Student: What surface of the target, a four helix bundle protein from Lentisphaerota, does this 81-residue minibinder cover?

The target is: MARKFEEIPVWQKARELCRRIYSVTKQKPFCYDRGLVDQITRAAVSVLSNIAEGVERGSTAELLQFLFIAKGSAGEVRAQLYVAEDQNYITNKESEELRNAAQEISYQLSNWIKSLQTPDAPVGPRYNKEKSKSDKIYEENHHFWEEKARKDYEERIKEK

The starting binder is: SPDADFFGNIDWQIFMLFEVFADEYSNRGKIRFLENLREQVENYRGDPEQSEEMIEYIDQLIEASEEDAEEEEAEEAEAAQ

Predicted structure:
């Protein structure tokens, strides 16, 4: 089965953050601050949207670019939650929980970005997947981890 | 769960490296990618059994990538003569 961005844990966390942001912005008196609501919901949607777009584009350079944008948007959400807290639109506890969720997403995105960086351009003999020892190891083992990830995803969607 | 989130993110990155980005990384690029993942798992404070299993998997991928890189470099050296 082809793997989908919906199965990526950090994308799922970004979706959950977005859902929670929309939930708090609909409450009075937060909902009356149209400016802040527009800014924070746009930033929250941007997190999950840019992760998805980066993955769908299928190249390292594009994924890296979109992950940086998503990380910036998670930072915007975190900053704007302080504004909502200062206006008493959300409690200090709600603000802390949401900011921690945004920060965790930013941390996970930073780790992904670090992995994508390469020191050298891909230069060398013709790639031969059939001769690649690393591809053979991957093919022998990836089903275990992929099935585990898929089972976790399926359990999450049943809870919703 | 936090363990499912963490190991799922690592698994996804390995998937992307081998199935989506395979032609974009040299063998040495794969090694550095995998070394970063290994470091993330080493620093993770979760289920030690899952961390050990993931590190073993990553180490196998690194070792194989190192062998691939050595063969590639030997072929390049012969072609340059």
């Amino acid at each position: 089965m082809a793997r989908k961005f919906e199965e990526i844990p950090v994308w799922q966390k970004a979706r959950e953050l977005c859902r929670r942001i929309y939930s708090v912005t609909k409450q009075k008196p937060f909902c009356y601050d149209r400016g802040l609501v527009d800014q924070i919901t746009r930033a929250a949607v941007s997190v999950l949207s840019n992760i998805a777009e980066g993955v769908e584009r299928g190249s390292t350079a594009e994924l890296l670019q979109f992950l940086f944008i998503a990380k910036g948007s998670a930072g915007e959400v975190r900053a704007q939650l302080y504004v909502a807290e200062d206006q008493n639109y959300i409690t200090n506890k709600e603000s802390e929980e949401l900011r921690n969720a945004a920060q965790e997403i930013s941390y996970q995105l930073s780790n992904w970005i670090k992995s994508l960086q390469t020191p050298d351009a891909p230069v060398g003999p013709r790639y031969n997947k059939e001769k690649s020892k690393s591809d053979k190891i991957y093919e022998e083992n990836h089903h275990f981890w992929e099935e585990k990830a898929r089972k976790d995803y399926e359990e999450r969607i049943k809870e919703k | 769960s936090p363990d499912a989130d963490f190991f799922g993110n690592i698994d996804w990155q390995i998937f992307m490296l081998f199935e989506v980005f395979a032609d974009e990384y040299s063998n040495r690029g794969k090694i550095r990618f995998l070394e970063n993942l290994r470091e993330q798992v080493e620093n993770y404070r979760g289920d030690p059994e899952q961390s050990e299993e993931m590190i073993e998997y990553i180490d196998q991928l690194i070792e194989a990538s190192e062998e691939d890189a050595e063969e590639e470099e030997a072929e390049e050296a012969e072609a340059a003569q």

Tutor: It covers target patches around Arg3 to Lys13, Gly58 to Leu63, Gln108 to Asp120, and Ser132 to Arg156. The binder's first helix reaches all of them, its second lies mainly by target Ser115, and its third follows the stretch containing target Tyr138 and Trp145. Every structure and binding outcome here is predicted, and none is measured.

Student: Does the R32Y mutant bind more tightly or more loosely than the starting design?

Tutor: More loosely, by prediction. Arg32, in the binder's second helix, forms a salt bridge with target Asp120. Tyrosine rests against target Thr118 instead, and a neutral ring probably cannot repay the lost charge pairing.

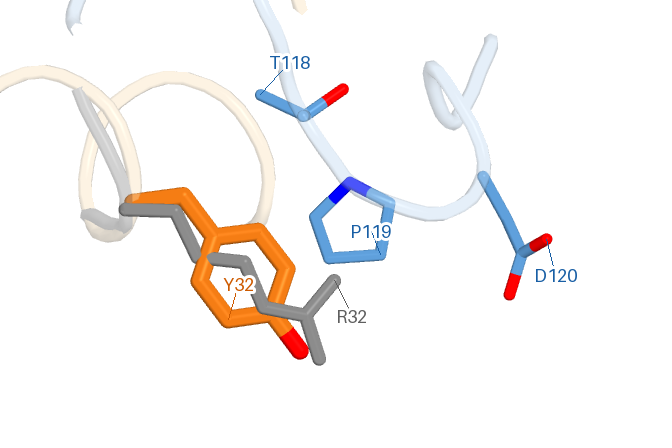
R32Y beside target Thr118, Pro119 and Asp120, with the old side chain gray, the new one orange and target residues blue. These views use one predicted model apiece and draw its polar contacts as dashes; only those that persist from model to model count as bonds in the text.

Student: What does M16I do to binding?

Tutor: It is predicted to impair binding severely. Met16, in the binder's first helix, only grazes target Val55 and Leu63, yet the mutant cannot be placed reliably. Those light contacts don't explain so large a loss, though isoleucine's branching near the backbone may fit poorly.

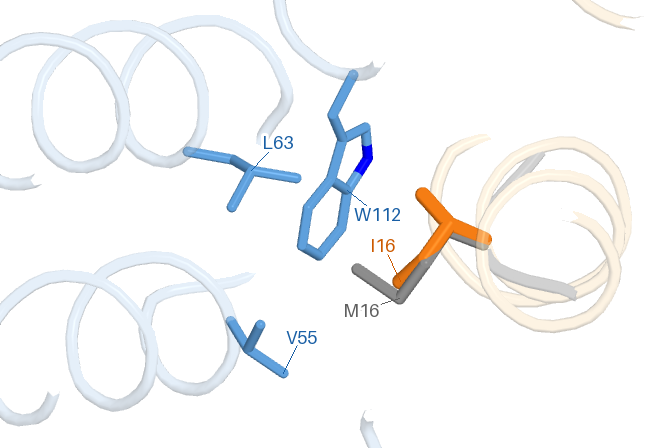
M16I beside target Val55, Leu63 and Trp112.

Student: Does A4H weaken or strengthen the grip?

Tutor: It weakens the modelled grip. Ala4, early in the binder's first helix, sits against target Asp152. With histidine the binding arrangement is uncertain, so crowding by the larger ring is only a guess.

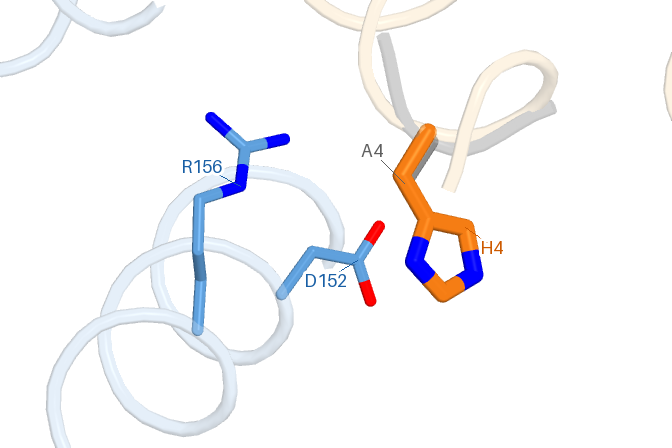
A4H beside target Asp152 and Arg156.

Student: Is binding tighter or looser with E72R?

Tutor: It is computed to be looser. Glu72, in the binder's third helix, brushes target Val123, while arginine finds no lasting partner. The charge reversal may matter, but the contacts offer no clear cause.

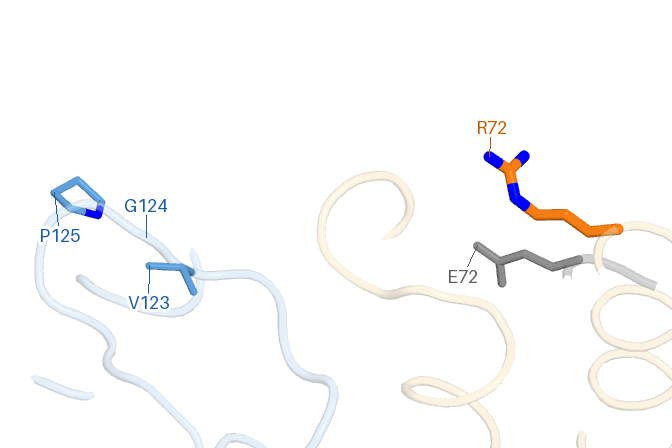
E72R near target Val123, Gly124 and Pro125.

Student: Explain what F33I does to binding.

Tutor: It impairs predicted binding. Phe33, in the binder's second helix, lies against target Ser115 and Leu116, whereas isoleucine hardly reaches Ser115. Nearby, binder Asn36 loses its contact with target Lys114 and its hydrogen bond to Ser115. Although binder Phe7 now meets target Trp145, the smaller side chain seems to seat the second helix less well.

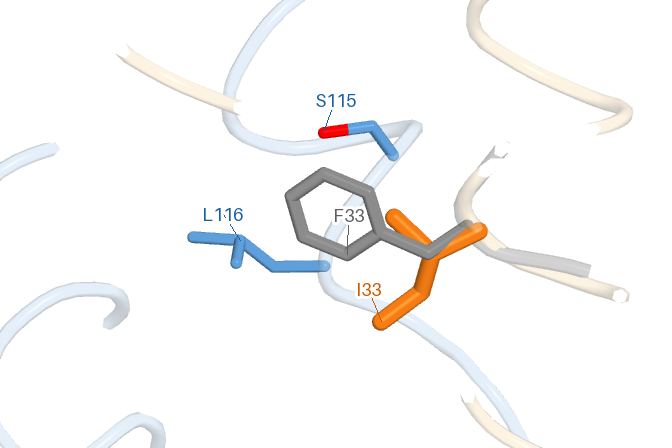
F33I beside target Ser115 and Leu116.

Student: Does N9R strengthen or weaken the grip?

Tutor: It weakens the expected grip greatly. Asn9, in the binder's first helix, touches target Pro9 and hydrogen bonds to target Gln108 and the Val10 backbone. Arginine yields no dependable placement, perhaps because a long, charged side chain suits this largely nonpolar spot badly.

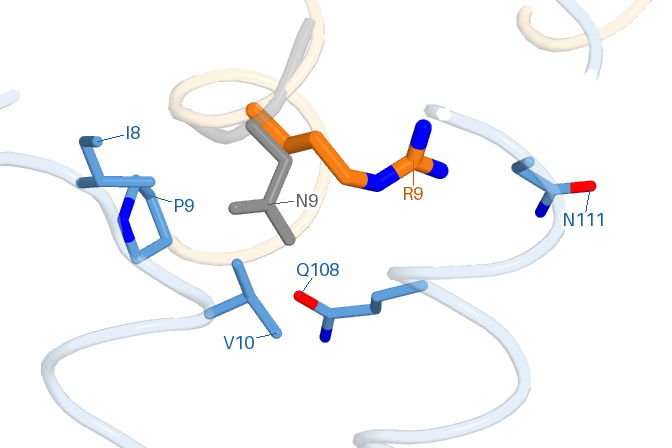
N9R among target Ile8, Pro9, Val10, Gln108 and Asn111.

Student: Does the F21M mutant hold on more tightly or more loosely?

Tutor: More loosely, in the model. Phe21, in the binder's first helix, spans target Ser59, Thr60, Leu63 and Leu116. Methionine keeps only Thr60 and Leu116, and binder Lys30 loses its salt bridge to target Asp135. A broad ring probably covers this patch better than a slender chain.

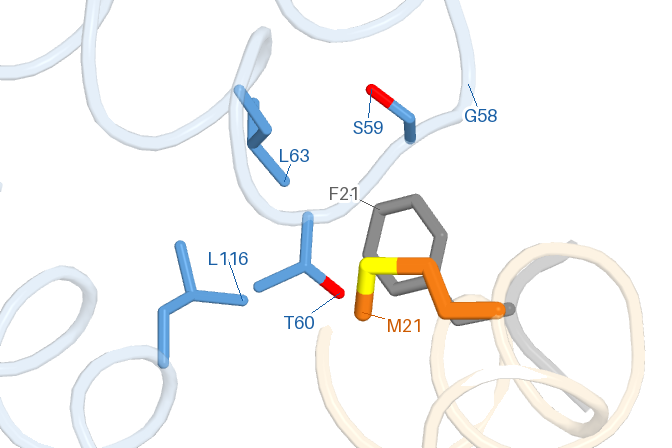
F21M among target Gly58, Ser59, Thr60, Leu63 and Leu116.

Student: How does E72P affect binding?

Tutor: It is predicted to impair it. The light touch of binder Glu72 on target Val123 disappears, though binder Asn9 gains contact with target Val10. Proline can disrupt a helix, but arginine also does worse here, so glutamate itself may contribute something the contacts don't reveal.

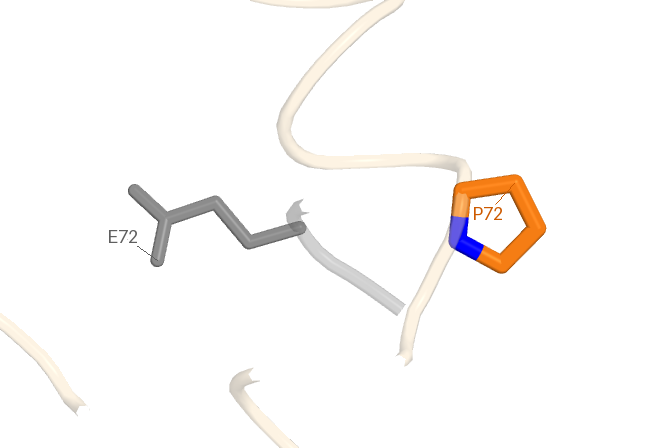
E72P with the old binder laid onto the new pose and no target residue close enough to draw.

Student: Is the grip weaker or stronger with E24Q?

Tutor: Much weaker, by prediction. Glu24, in the binder's first helix, lies against target Ser59 and Thr60 and hydrogen bonds to that threonine's side chain and backbone. Glutamine is nearly the same size, yet leaves the complex poorly defined. This suggests that the site needs the carboxylate, a stronger hydrogen bond acceptor than an amide.

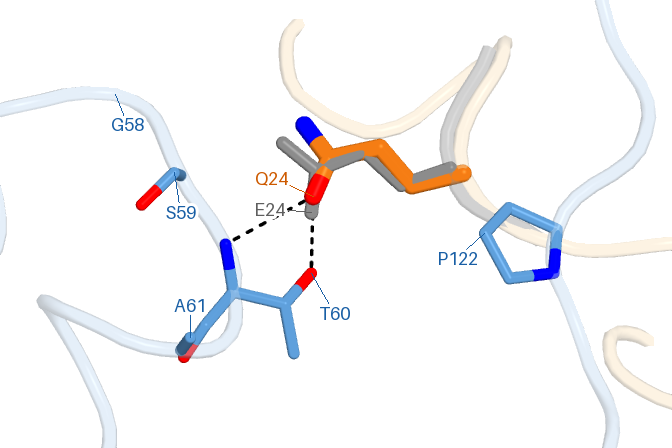
E24Q beside target Gly58, Ser59, Thr60, Ala61 and Pro122.

Student: Does E24K make binding tighter or looser?

Tutor: Far looser, as modelled, with no trustworthy bound arrangement. Lysine's positive tip donates hydrogen bonds rather than accepting them, so it presumably cannot replace binder Glu24 at target Thr60.

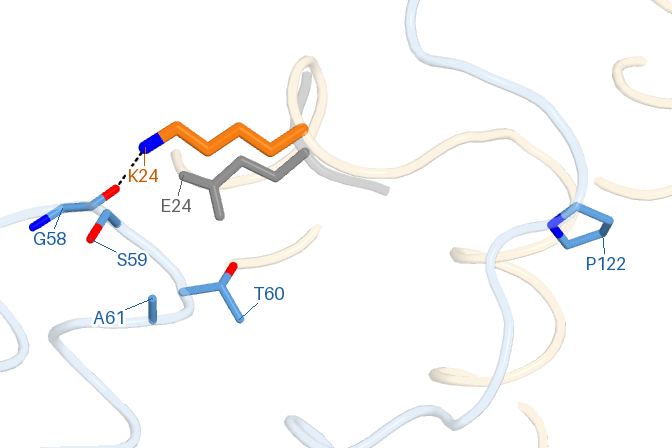
E24K beside target Gly58, Ser59, Thr60, Ala61 and Pro122.

Student: What does N9H do to binding?

Tutor: It impairs computed binding. Histidine reaches target Trp112 but gives up binder Asn9's contact with target Pro9 and its hydrogen bonds to Val10 and Gln108. Binder Glu24 also slips off target Ser59. The new ring contact apparently falls short of what is lost.

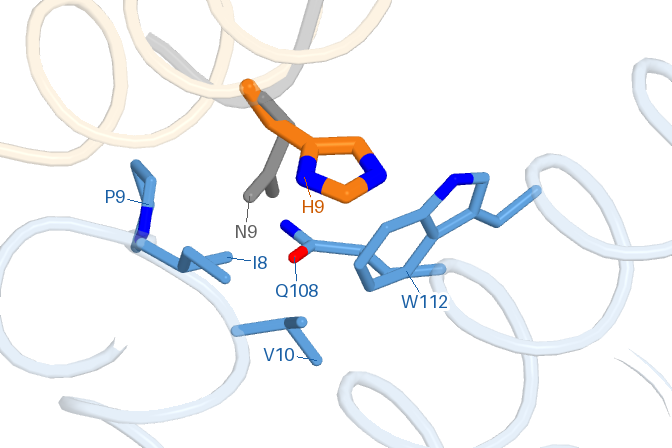
N9H among target Ile8, Pro9, Val10, Gln108 and Trp112.

Student: Does N9M weaken or strengthen the grip?

Tutor: It strengthens the predicted grip, and this mutant becomes the current lead. Methionine also gives up asparagine's hydrogen bonds, but nestles among target Ile8, Pro9, Val10 and Trp112. Binder Met16 settles against target Leu63, while binder Trp12 leaves target Lys4. A flexible, nonpolar chain probably fills this hydrophobic patch in a way that charged arginine and rigid histidine cannot.

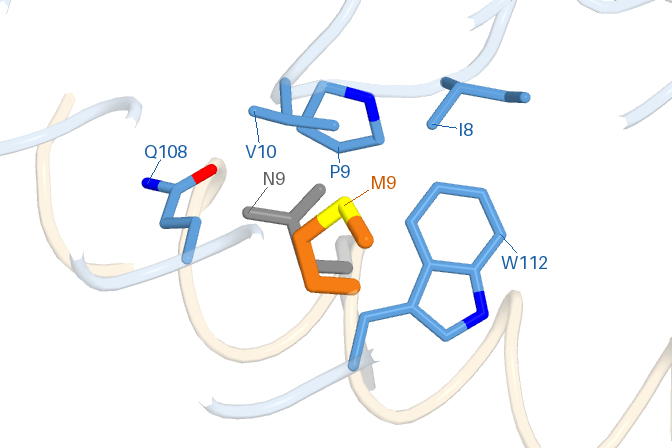
N9M among target Ile8, Pro9, Val10, Gln108 and Trp112.

Student: With L61F added, is binding tighter or looser than in the current lead?

Tutor: Neither; it is expected to bind about as well. In the binder's third helix, either side chain rests on target Ile137 and Tyr138. Binder Phe21 trades target Leu116 for Gly58, binder Tyr57 gains target His142, and binder Glu19 loses its hydrogen bond to target Tyr138. These shifts may cancel, and the current lead keeps leucine.

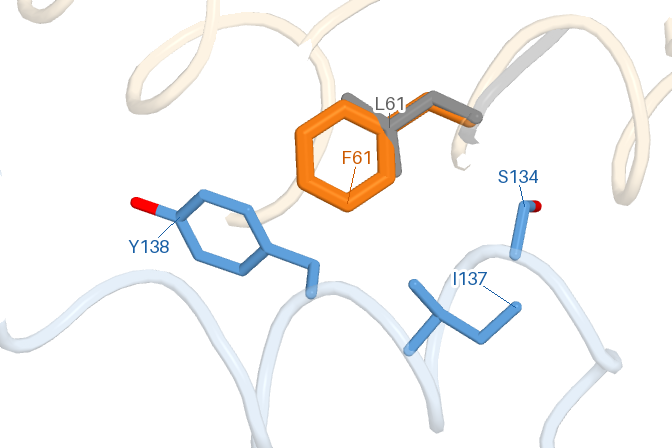
L61F beside target Ser134, Ile137 and Tyr138.

Student: Explain what K30E does to the current lead's binding.

Tutor: It is predicted to impair it severely. In this lead, Lys30 of the binder's second helix sits near the likewise positive target Arg126, so reversing the charge might look helpful. Yet the mutant has no reliable placement. Repulsion from target Asp135, the lysine's partner in the starting design, is possible, but the contacts don't settle it.

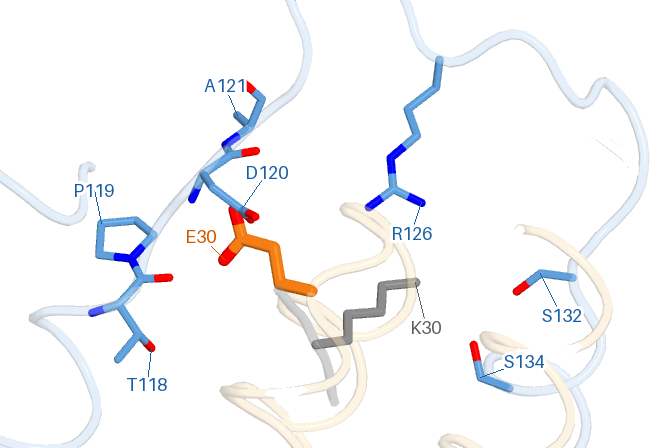
K30E laid onto the earlier design's pose, near target residues including Asp120, Arg126, Ser132 and Ser134.

Student: Does V20L strengthen or weaken the grip?

Tutor: It strengthens the modelled grip, so the current lead now carries N9M+V20L. Val20, in the binder's first helix, touches target Met1 in the previous lead, while leucine just skims target Val55. Binder Phe21 gains target Gly58, and both it and binder Phe33 lose target Leu116. These contacts don't explain the gain, though leucine's greater preference for helices may contribute.

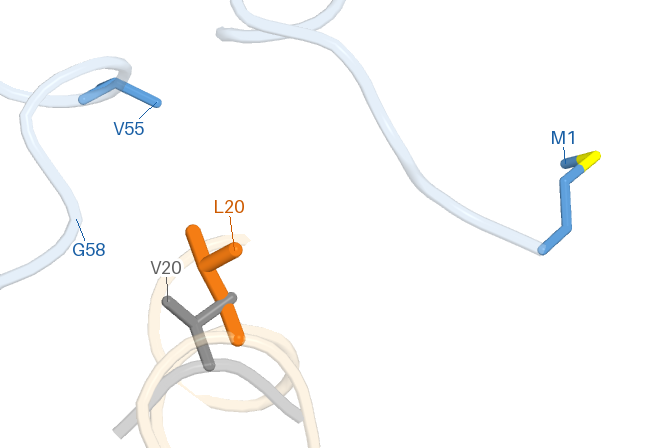
V20L near target Met1, Val55 and Gly58.

Student: Does the E24Y mutant bind more tightly or more loosely than that lead?

Tutor: Far more loosely, by prediction. Tyrosine lies against target Ser59, Thr60 and Pro122 and hydrogen bonds to the Gly58 backbone. Binder Arg32 also gains target Pro119, and binder Glu19 escapes the like charge of target Glu146. But glutamate's hydrogen bonds to target Thr60 are gone, which seems to outweigh all of that.

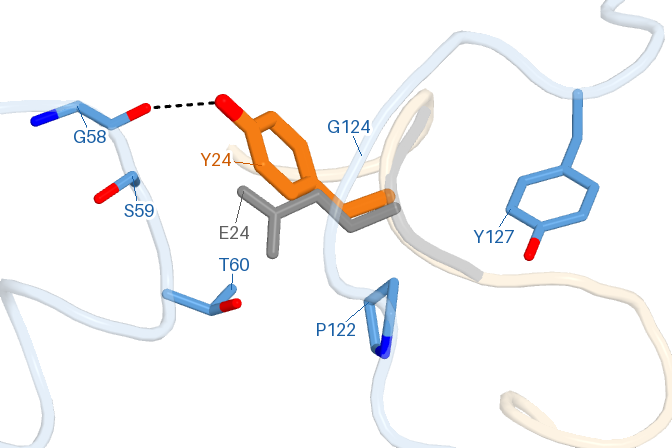
E24Y among target Gly58, Ser59, Thr60, Pro122, Gly124 and Tyr127.

Student: Which design is best overall?

Tutor: N9M+V20L, which is predicted to bind far better than the starting design, with a confidently modelled interface.

Its sequence is: SPDADFFGMIDWQIFMLFELFADEYSNRGKIRFLENLREQVENYRGDPEQSEEMIEYIDQLIEASEEDAEEEEAEEAEAAQ

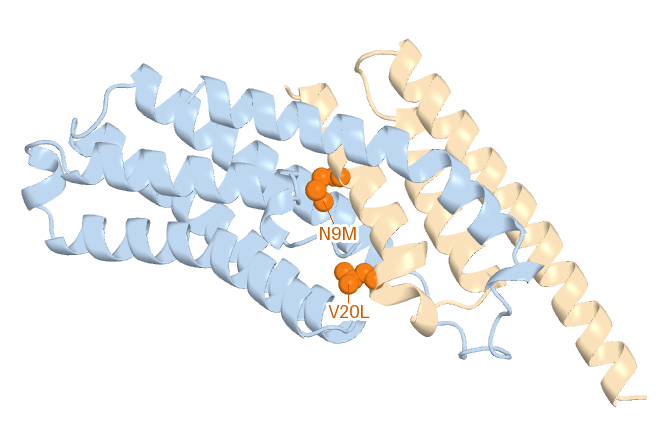
The whole final complex, with the target pale blue, the binder pale orange and the N9M+V20L side chains as orange spheres.

Student: What does this target want from a binder?

Tutor: Along the binder's first helix, the predictions favor flexible, nonpolar methionine at position 9 against target Ile8, Pro9, Val10 and Trp112, an aromatic ring at 21 by target Leu63, and glutamate at 24 to accept hydrogen bonds from target Thr60. They also prefer small Ala4, unbranched Met16 and, for less clear reasons, Leu20.

Elsewhere on the binder, they favor aromatic Phe33 by target Ser115, along with positive Lys30 and Arg32 and negative Glu72, although these charged residues have no steady target partner in the final design. Binder position 61 accepts leucine or phenylalanine. Other modelled supports remain untested, including binder Asp5 and Asp11 pairing with positive target residues, binder Trp12 against target Trp112, and binder Asp68 bonding to target Ser132 and Ser134.

The predictions argue most against replacing binder Glu24, reversing the charge at 30, or placing arginine at 9 or isoleucine at 16. Trading hydrogen bonds for close packing is favored when methionine fills the hydrophobic patch by target Trp112, but disfavored at the loop around target Thr60.